The target is the enamine deaminase RidA from Actinomycetes.

Target sequence: MTQRRTVASGTEYESFVGYSRAVRTGPYIAVAGTTGAGPDAAAQARDALCRIGIALEEAGASLTDVVRTRMYVTDIALWREVGAVHAEFFGDIRPVTTMVEVSALIAPELMVEIEADAYLDR

Starting binder: RDFSSFPPPARFLLRQLREAKEAGDEAAIKLALDRLRELVAFYRRQGDPRADAVERMMREILS

This is the structural model for those sequences.
């Protein structure tokens, strides 16, 4: 009997758009697309992954439970820079991943957005 | 000198705080502290002893 649990974003956008920071249903956790602060793509990716890690903790999981990441970048030429950050966090965990270029993120200074799925085998 | 004894989000955030402190990067310090405080607040609400461990390390880095 699986219960659905949400992690709130703490922003007014949650009600306006109708989204949660994370949703857990049984062993499966989805973490919403997450951006980070910073002057470059590496800094933004690091902060995004830290924020994903916090959301996973709040859902009763951790980065070690991540099975899939998706990375949306505004310039695919940055793939080595963003990929190096991904390896910093996930080098031992090695989730499946996708990285693609998108025409825009929600604000013009944003260069990367990351989402993650986790599966916690209790 | 490393934070390998901490779980992933705390470990990475503590490293970022120390690196920002060593660089004198006030914006990066503020960001790392904001993220660490969010994590500590969650641990404290759960009665998780990791709240105290993370806070102690934050103080050591800033001292």
């Amino acid at each position: 009997m699986t219960q659905r649990r949400t992690v709130a974003s703490g922003t007014e956008y949650e009600s306006f758009v109708g989204y949660s920071r994370a949703v857990r249903t049984g062993p499966y956790i989805a973490v919403a697309g997450t951006t980070g602060a910073g002057p470059d793509a590496a800094a933004q990716a690091r902060d995004a992954l830290c924020r994903i890690g916090i959301a996973l903790e709040e859902a009763g999981a951790s980065l070690t439970d991540v099975v899939r990441t998706r990375m949306y970048v505004t310039d695919i030429a940055l793939w080595r820079e963003v990929g190096a950050v991904h390896a910093e966090f996930f080098g031992d965990i090695r989730p499946v991943t996708t990285m693609v270029e998108v025409s825009a993120l929600i604000a013009p200074e944003l260069m990367v957005e990351i989402e993650a799925d986790a599966y916690l085998d209790r | 000198r490393d934070f390998s004894s901490f779980p992933p989000p705390a470990r990475f955030l503590l490293r970022q705080l120390r690196e920002a402190k060593e660089a004198g990067d006030e914006a990066a310090i503020k960001l790392a502290l904001d993220r660490l405080r969010e994590l500590v607040a969650f641990y404290r609400r759960q009665g998780d002893p990791r709240a105290d461990a993370v806070e102690r390390m934050m103080r050591e880095i800033l001292s």

Every structure and binding outcome described here is computed, not measured.

The first candidate carries F12→K and F42→Q, and predicted binding is much weaker. In the starting binder, F12 on helix 1 rests against the target's L63, E88 and F89, while F42 on helix 2 lies against the target's E57 and E58. With both rings replaced by polar side chains, no reliable binding pose emerges, perhaps because too much nonpolar packing is lost.

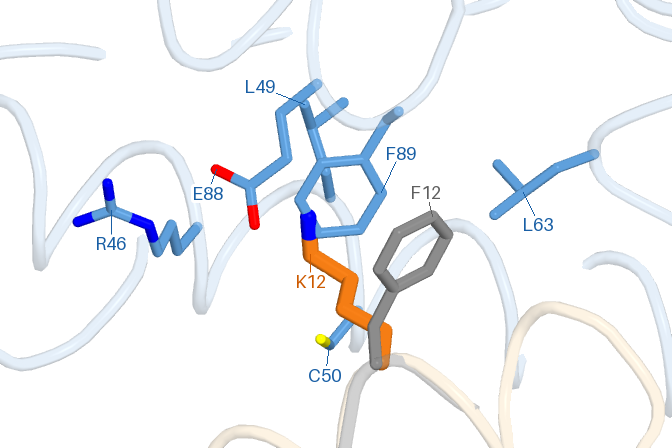
F12→K, superimposed on the earlier pose near target L63, E88 and F89, with the old side chain gray, the new one orange and target residues blue. The close-ups each come from a single predicted structure, whose polar contacts are dashed; the text goes by what most predictions agree on, which may be fewer bonds.

With Q46→R, on binder helix 2, computed binding goes down. Neither glutamine nor arginine makes a lasting contact with the target here, so the contacts leave the decline unexplained.

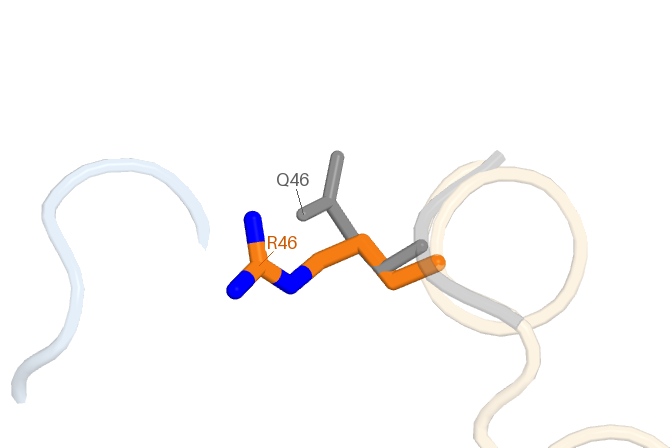
Q46→R, with no target residue near enough to be drawn.

The substitution R35→M is expected to reduce affinity sharply. On binder helix 2, R35 forms a salt bridge with target D47 and lies against target R51, despite their like charges. Methionine cannot form that bridge, and the complex no longer models convincingly, which suggests that the attraction to D47 outweighs any repulsion from R51.

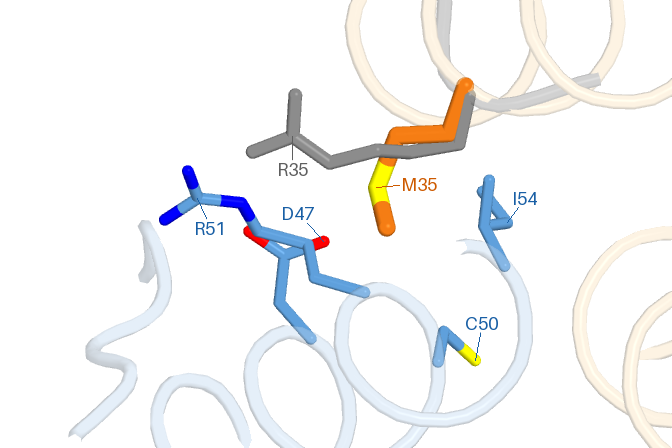
R35→M, superimposed on the earlier pose beside target D47, C50, R51 and I54.

When F12→R is combined with R15→H, predicted binding is greatly reduced. The binder gives up both the phenyl ring beside target L63 and F89 and the helix 1 arginine that pairs with target E88. Either loss could explain why no dependable pose is found.

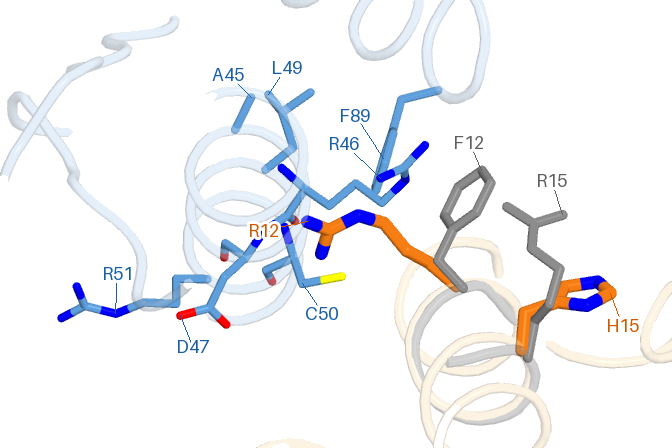
F12→R and R15→H, superimposed on the earlier pose near target R46, C50 and F89.

Next comes Q16→F, for which computed binding drops steeply. Q16, on binder helix 1, only grazes the target's R46, C50 and F89. The phenylalanine variant has no well-defined pose; a rigid, nonpolar ring may fit this edge of the site less well than a flexible amide.

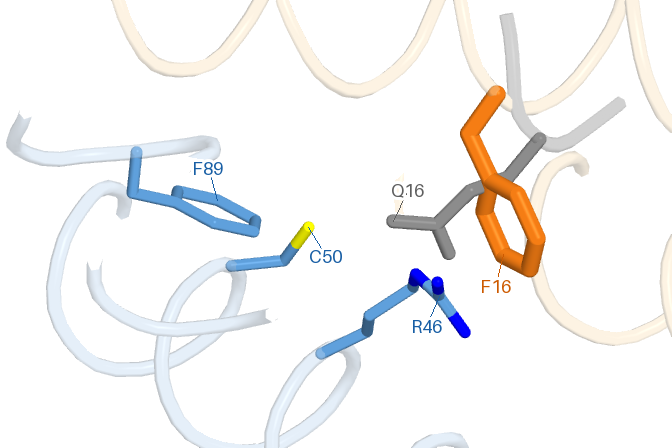
Q16→F beside target R46, C50 and F89.

For F12→N with L39→M, predicted binding is far weaker, and the binder's placement is uncertain. Asparagine offers little to replace the ring's packing on target L63 and F89, while methionine changes the shape of a helix 2 side chain that sits against target I54 and E57. The two effects cannot be separated.

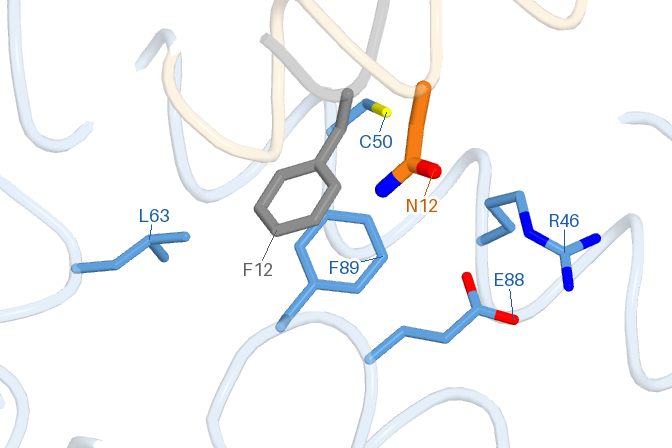
F12→N near target L63, E88 and F89.

The pair L13→K and R45→D strongly reduces predicted binding and yields no trustworthy pose. Binder L13, on helix 1, covers target C50, and R45, on helix 2, just reaches target E58. A charge on the largely nonpolar cysteine and an acid near the glutamate are both plausible costs.

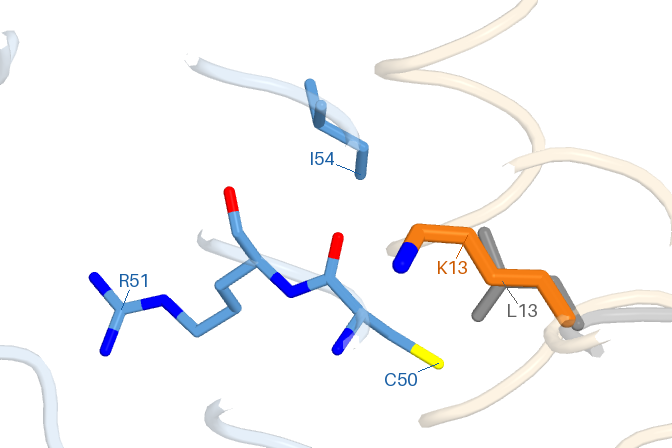
L13→K, superimposed on the earlier pose beside target C50, R51 and I54.

With F12→H and K21→R, predicted binding is improved. Histidine retains the contact with target F89 but lets go of L63 and E88, and binder R50, on helix 3, loses its salt bridge to target E57. Binder position 21, on helix 1, has no consistent target contact before or after. A smaller, more polar ring may suit position 12, but the contacts do not explain the gain. Both substitutions enter the running best.

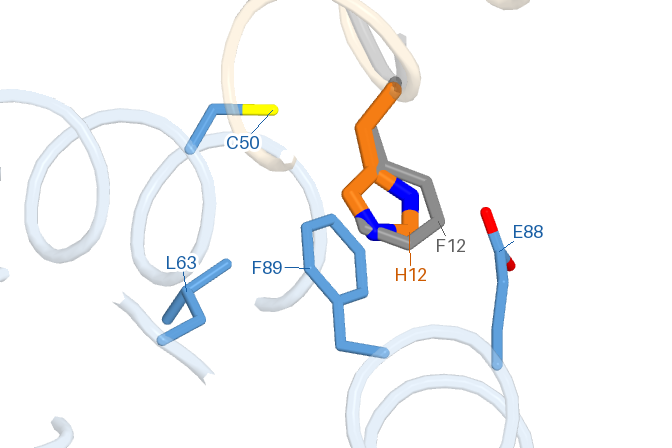
F12→H near target C50, L63, E88 and F89.

Adding P9→V makes computed binding go up. Proline on binder helix 1 touches target G53 and E57; valine keeps these and also reaches C50, while binder R35 now leans on target I54. Glycine has no side chain and leaves a hollow on the target helix, which branched valine probably fills more fully. V9 is carried forward.

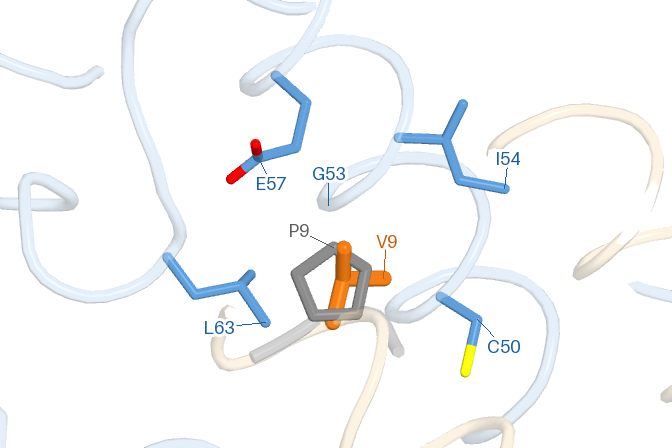
P9→V against target C50, G53, I54 and E57.

Q16→R together with F42→K is expected to reduce affinity substantially. Binder R16 stays against target R46, as the glutamine now does, and adds a salt bridge to D47. Binder K42 pairs with target E58 and shifts its packing from E57 to I54. Binder R45 also pairs with E58, but binder E38 loses a bridge to the target's R21. The new charge pairs may not repay the cost of shedding water, or of placing an arginine beside R46.

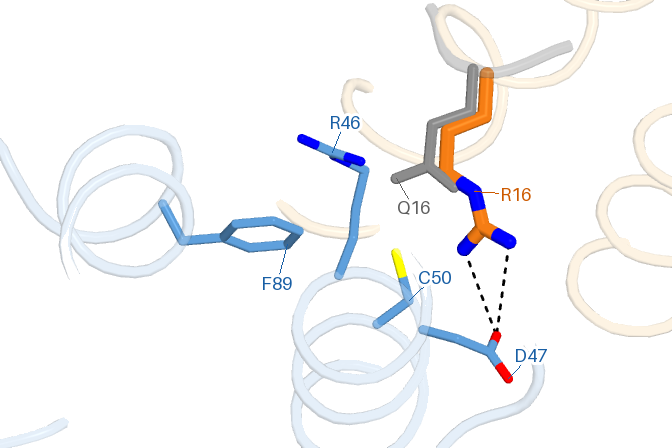
Q16→R near target R46, D47, C50 and F89.

The candidate with L13→W and E38→L shows much weaker predicted binding and no credible pose. Tryptophan may be too large for the leucine's place on target C50. On binder helix 2, leucine at 38 removes an unfavorable charge near target E58 and could still pack on I54, but it cannot keep the salt bridge to target R21.

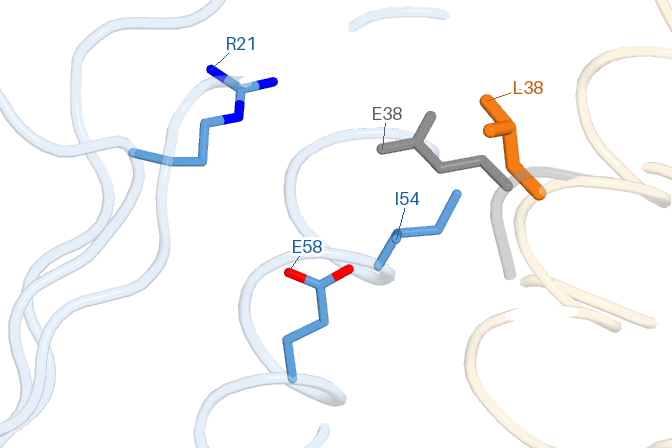
E38→L among target R21, I54 and E58.

With P8→Y and H12→W, computed binding falls markedly. On binder helix 1, tyrosine extends the proline's contact with target L63 to T64 and F89, hydrogen-bonding to the F89 backbone. Tryptophan adds target C50 to the histidine's partners, now E88 and F89. However, binder Q16 leaves target R46, so the large rings may be disturbing how the helix sits.

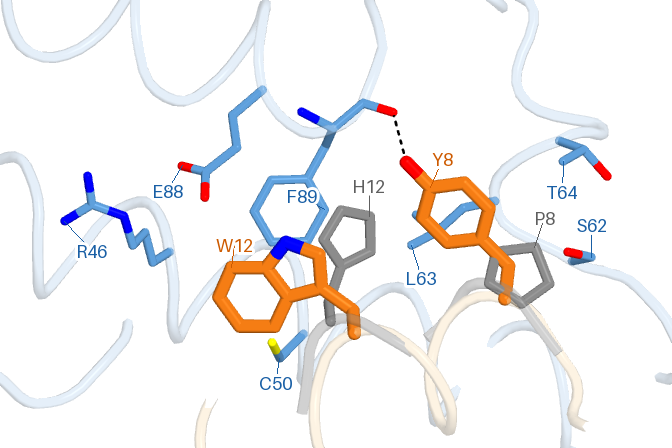
P8→Y and H12→W near target C50, L63, T64, E88 and F89.

R35→M returns alongside E38→Q, and predicted binding is greatly reduced. Methionine packs against target C50, R51 and I54, and glutamine stays on I54, but the salt bridges to target D47 and R21 disappear. Binder L31 and L39 also lose touch with target D47 and I54, respectively. Relieving like-charge pairings apparently does not compensate, in keeping with the result for R35→M alone.

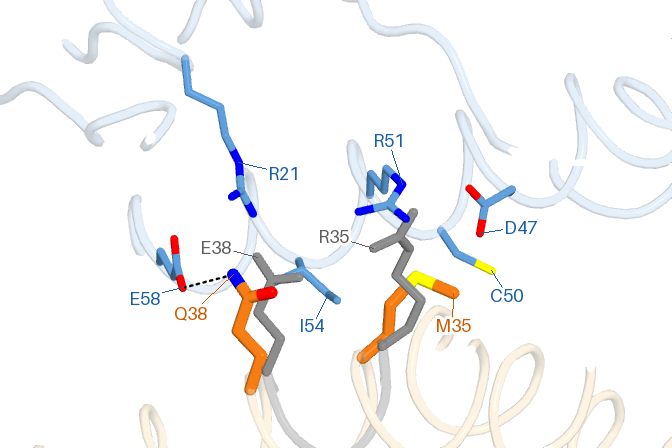
R35→M and E38→Q near target R21, D47, R51, I54 and E58.

For L13→V with Q16→Y, predicted binding is weaker. The binder's valine still meets target C50 and its tyrosine still meets target R46, so the contacts offer no clear cause. The shorter valine may cover C50 less well, or a ring may again be awkward at position 16.

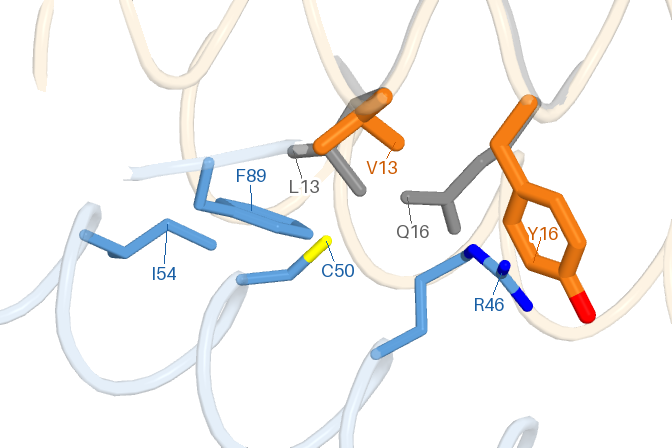
Q16→Y and L13→V near target R46, C50, I54 and F89.

The combination of F42→V and R50→K is expected to enhance affinity. Valine keeps the ring's contacts with target E57 and E58, whereas K50 only brushes E57, with which the running best's R50 again forms a salt bridge. Binder Y43 now packs on E57, Q46 hydrogen-bonds to its backbone, and R45 pairs with E58, while binder E38 withdraws from target R21, I54 and E58. The smaller valine may let this end of helix 2 settle closer, though neither substitution is tested alone. Both are retained.

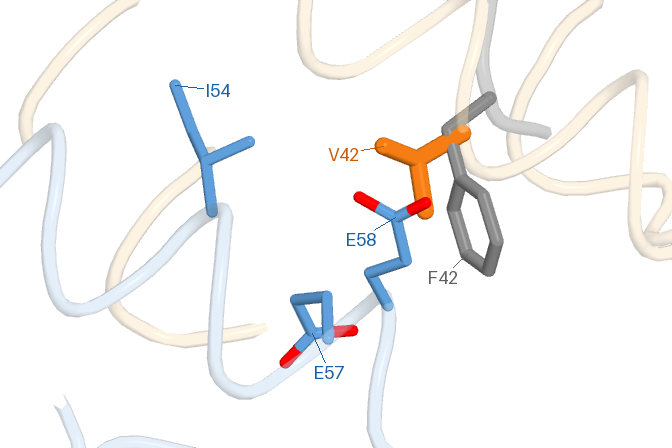
F42→V beside target I54, E57 and E58.

With H12→K and E38→W, computed binding goes down sharply. Lysine stays against target F89 and trades packing on E88 for a hydrogen bond to its backbone. Tryptophan spreads over target R21, R51 and I54, where glutamate hardly reaches I54, and binder V42 loses target E57. The added bulk may displace helix 2, or the ring at position 12 may be missed.

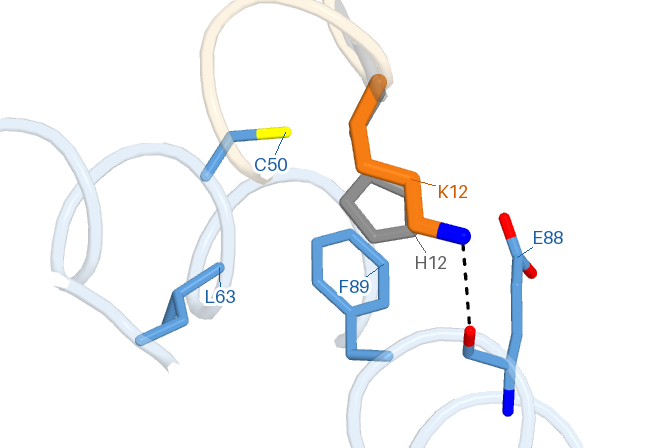
H12→K near target C50, L63, E88 and F89.

L13→F paired with L39→N gives far weaker predicted binding. Phenylalanine reaches target I54 as well as C50, and asparagine stays on I54 while exchanging packing on E57 for a hydrogen bond. Binder P8, H12 and Q16 lose their contacts with target L63, E88 and R46, respectively. The ring may lever helix 1 away, and a polar amide is probably a poor partner for I54.

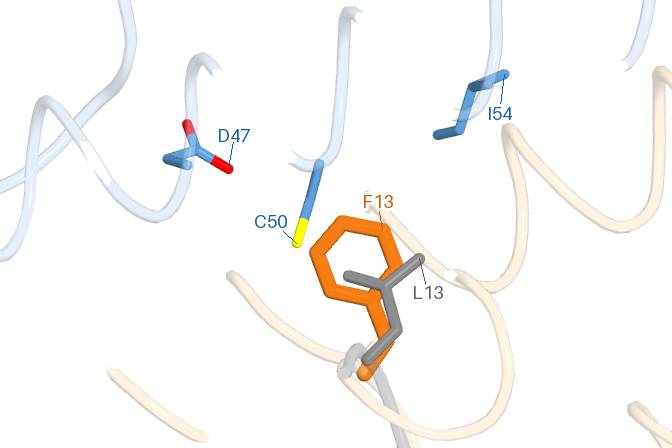
L13→F near target D47, C50 and I54.

With V9→P and H12→L, predicted binding is heavily reduced. Proline keeps target G53 and E57 but gives up C50, reversing the earlier gain, and leucine holds target F89 without E88. The reversion probably contributes, although the leucine's share is unknown.

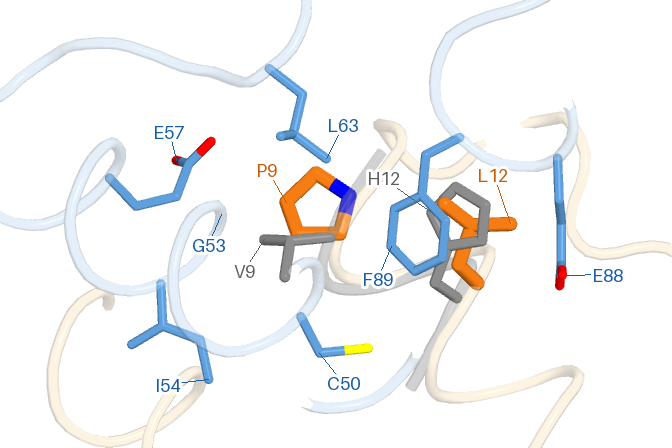
V9→P and H12→L near target C50, G53, E57, E88 and F89.

The best design overall carries P9→V, F12→H, K21→R, F42→V and R50→K. Its interface is modelled with confidence, and its predicted binding is much stronger than that of the starting binder.

Final binder: RDFSSFPPVARHLLRQLREAREAGDEAAIKLALDRLRELVAVYRRQGDPKADAVERMMREILS

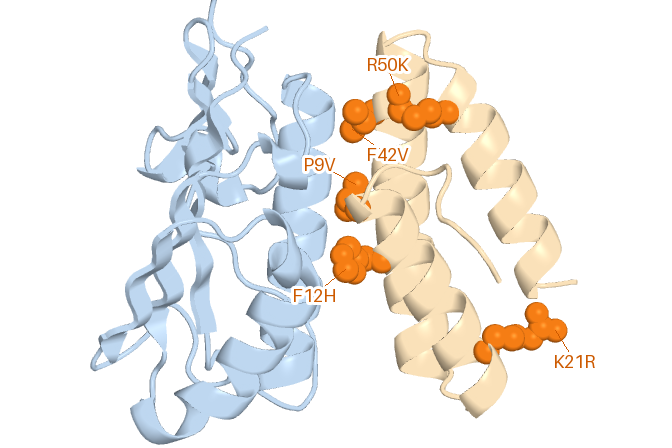
The final complex, with the target pale blue, the binder pale orange and side chains that differ from the start as orange spheres.

Against this target, the predictions favor compact nonpolar side chains over the helix bearing C50, G53 and I54: binder V9, L13 and L39, with V42 beside target E57 and E58. Valine at 9 has the most direct support, since it improves predicted binding by itself. At the margins, binder P8 meets target L63, and L31 meets target A37 and D47. Position 12 does best with histidine against target E88 and F89, although it is only ever changed in combination, and position 16 with glutamine beside target R46.

The favored polar contacts address the target's acids. Binder R35 pairs with D47 and is costly to replace with methionine, R45 pairs with E58, and Y43 and Q46 hydrogen-bond to E57. The predictions disfavor arginine at 46 and phenylalanine at 16 and, on the less certain evidence of paired substitutions, large rings at 8, 13 and 38, charges at 12, 13 and 42, and a polar residue at 39. Extra contacts are no guarantee of stronger predicted binding, particularly when they come at the expense of their neighbors' packing.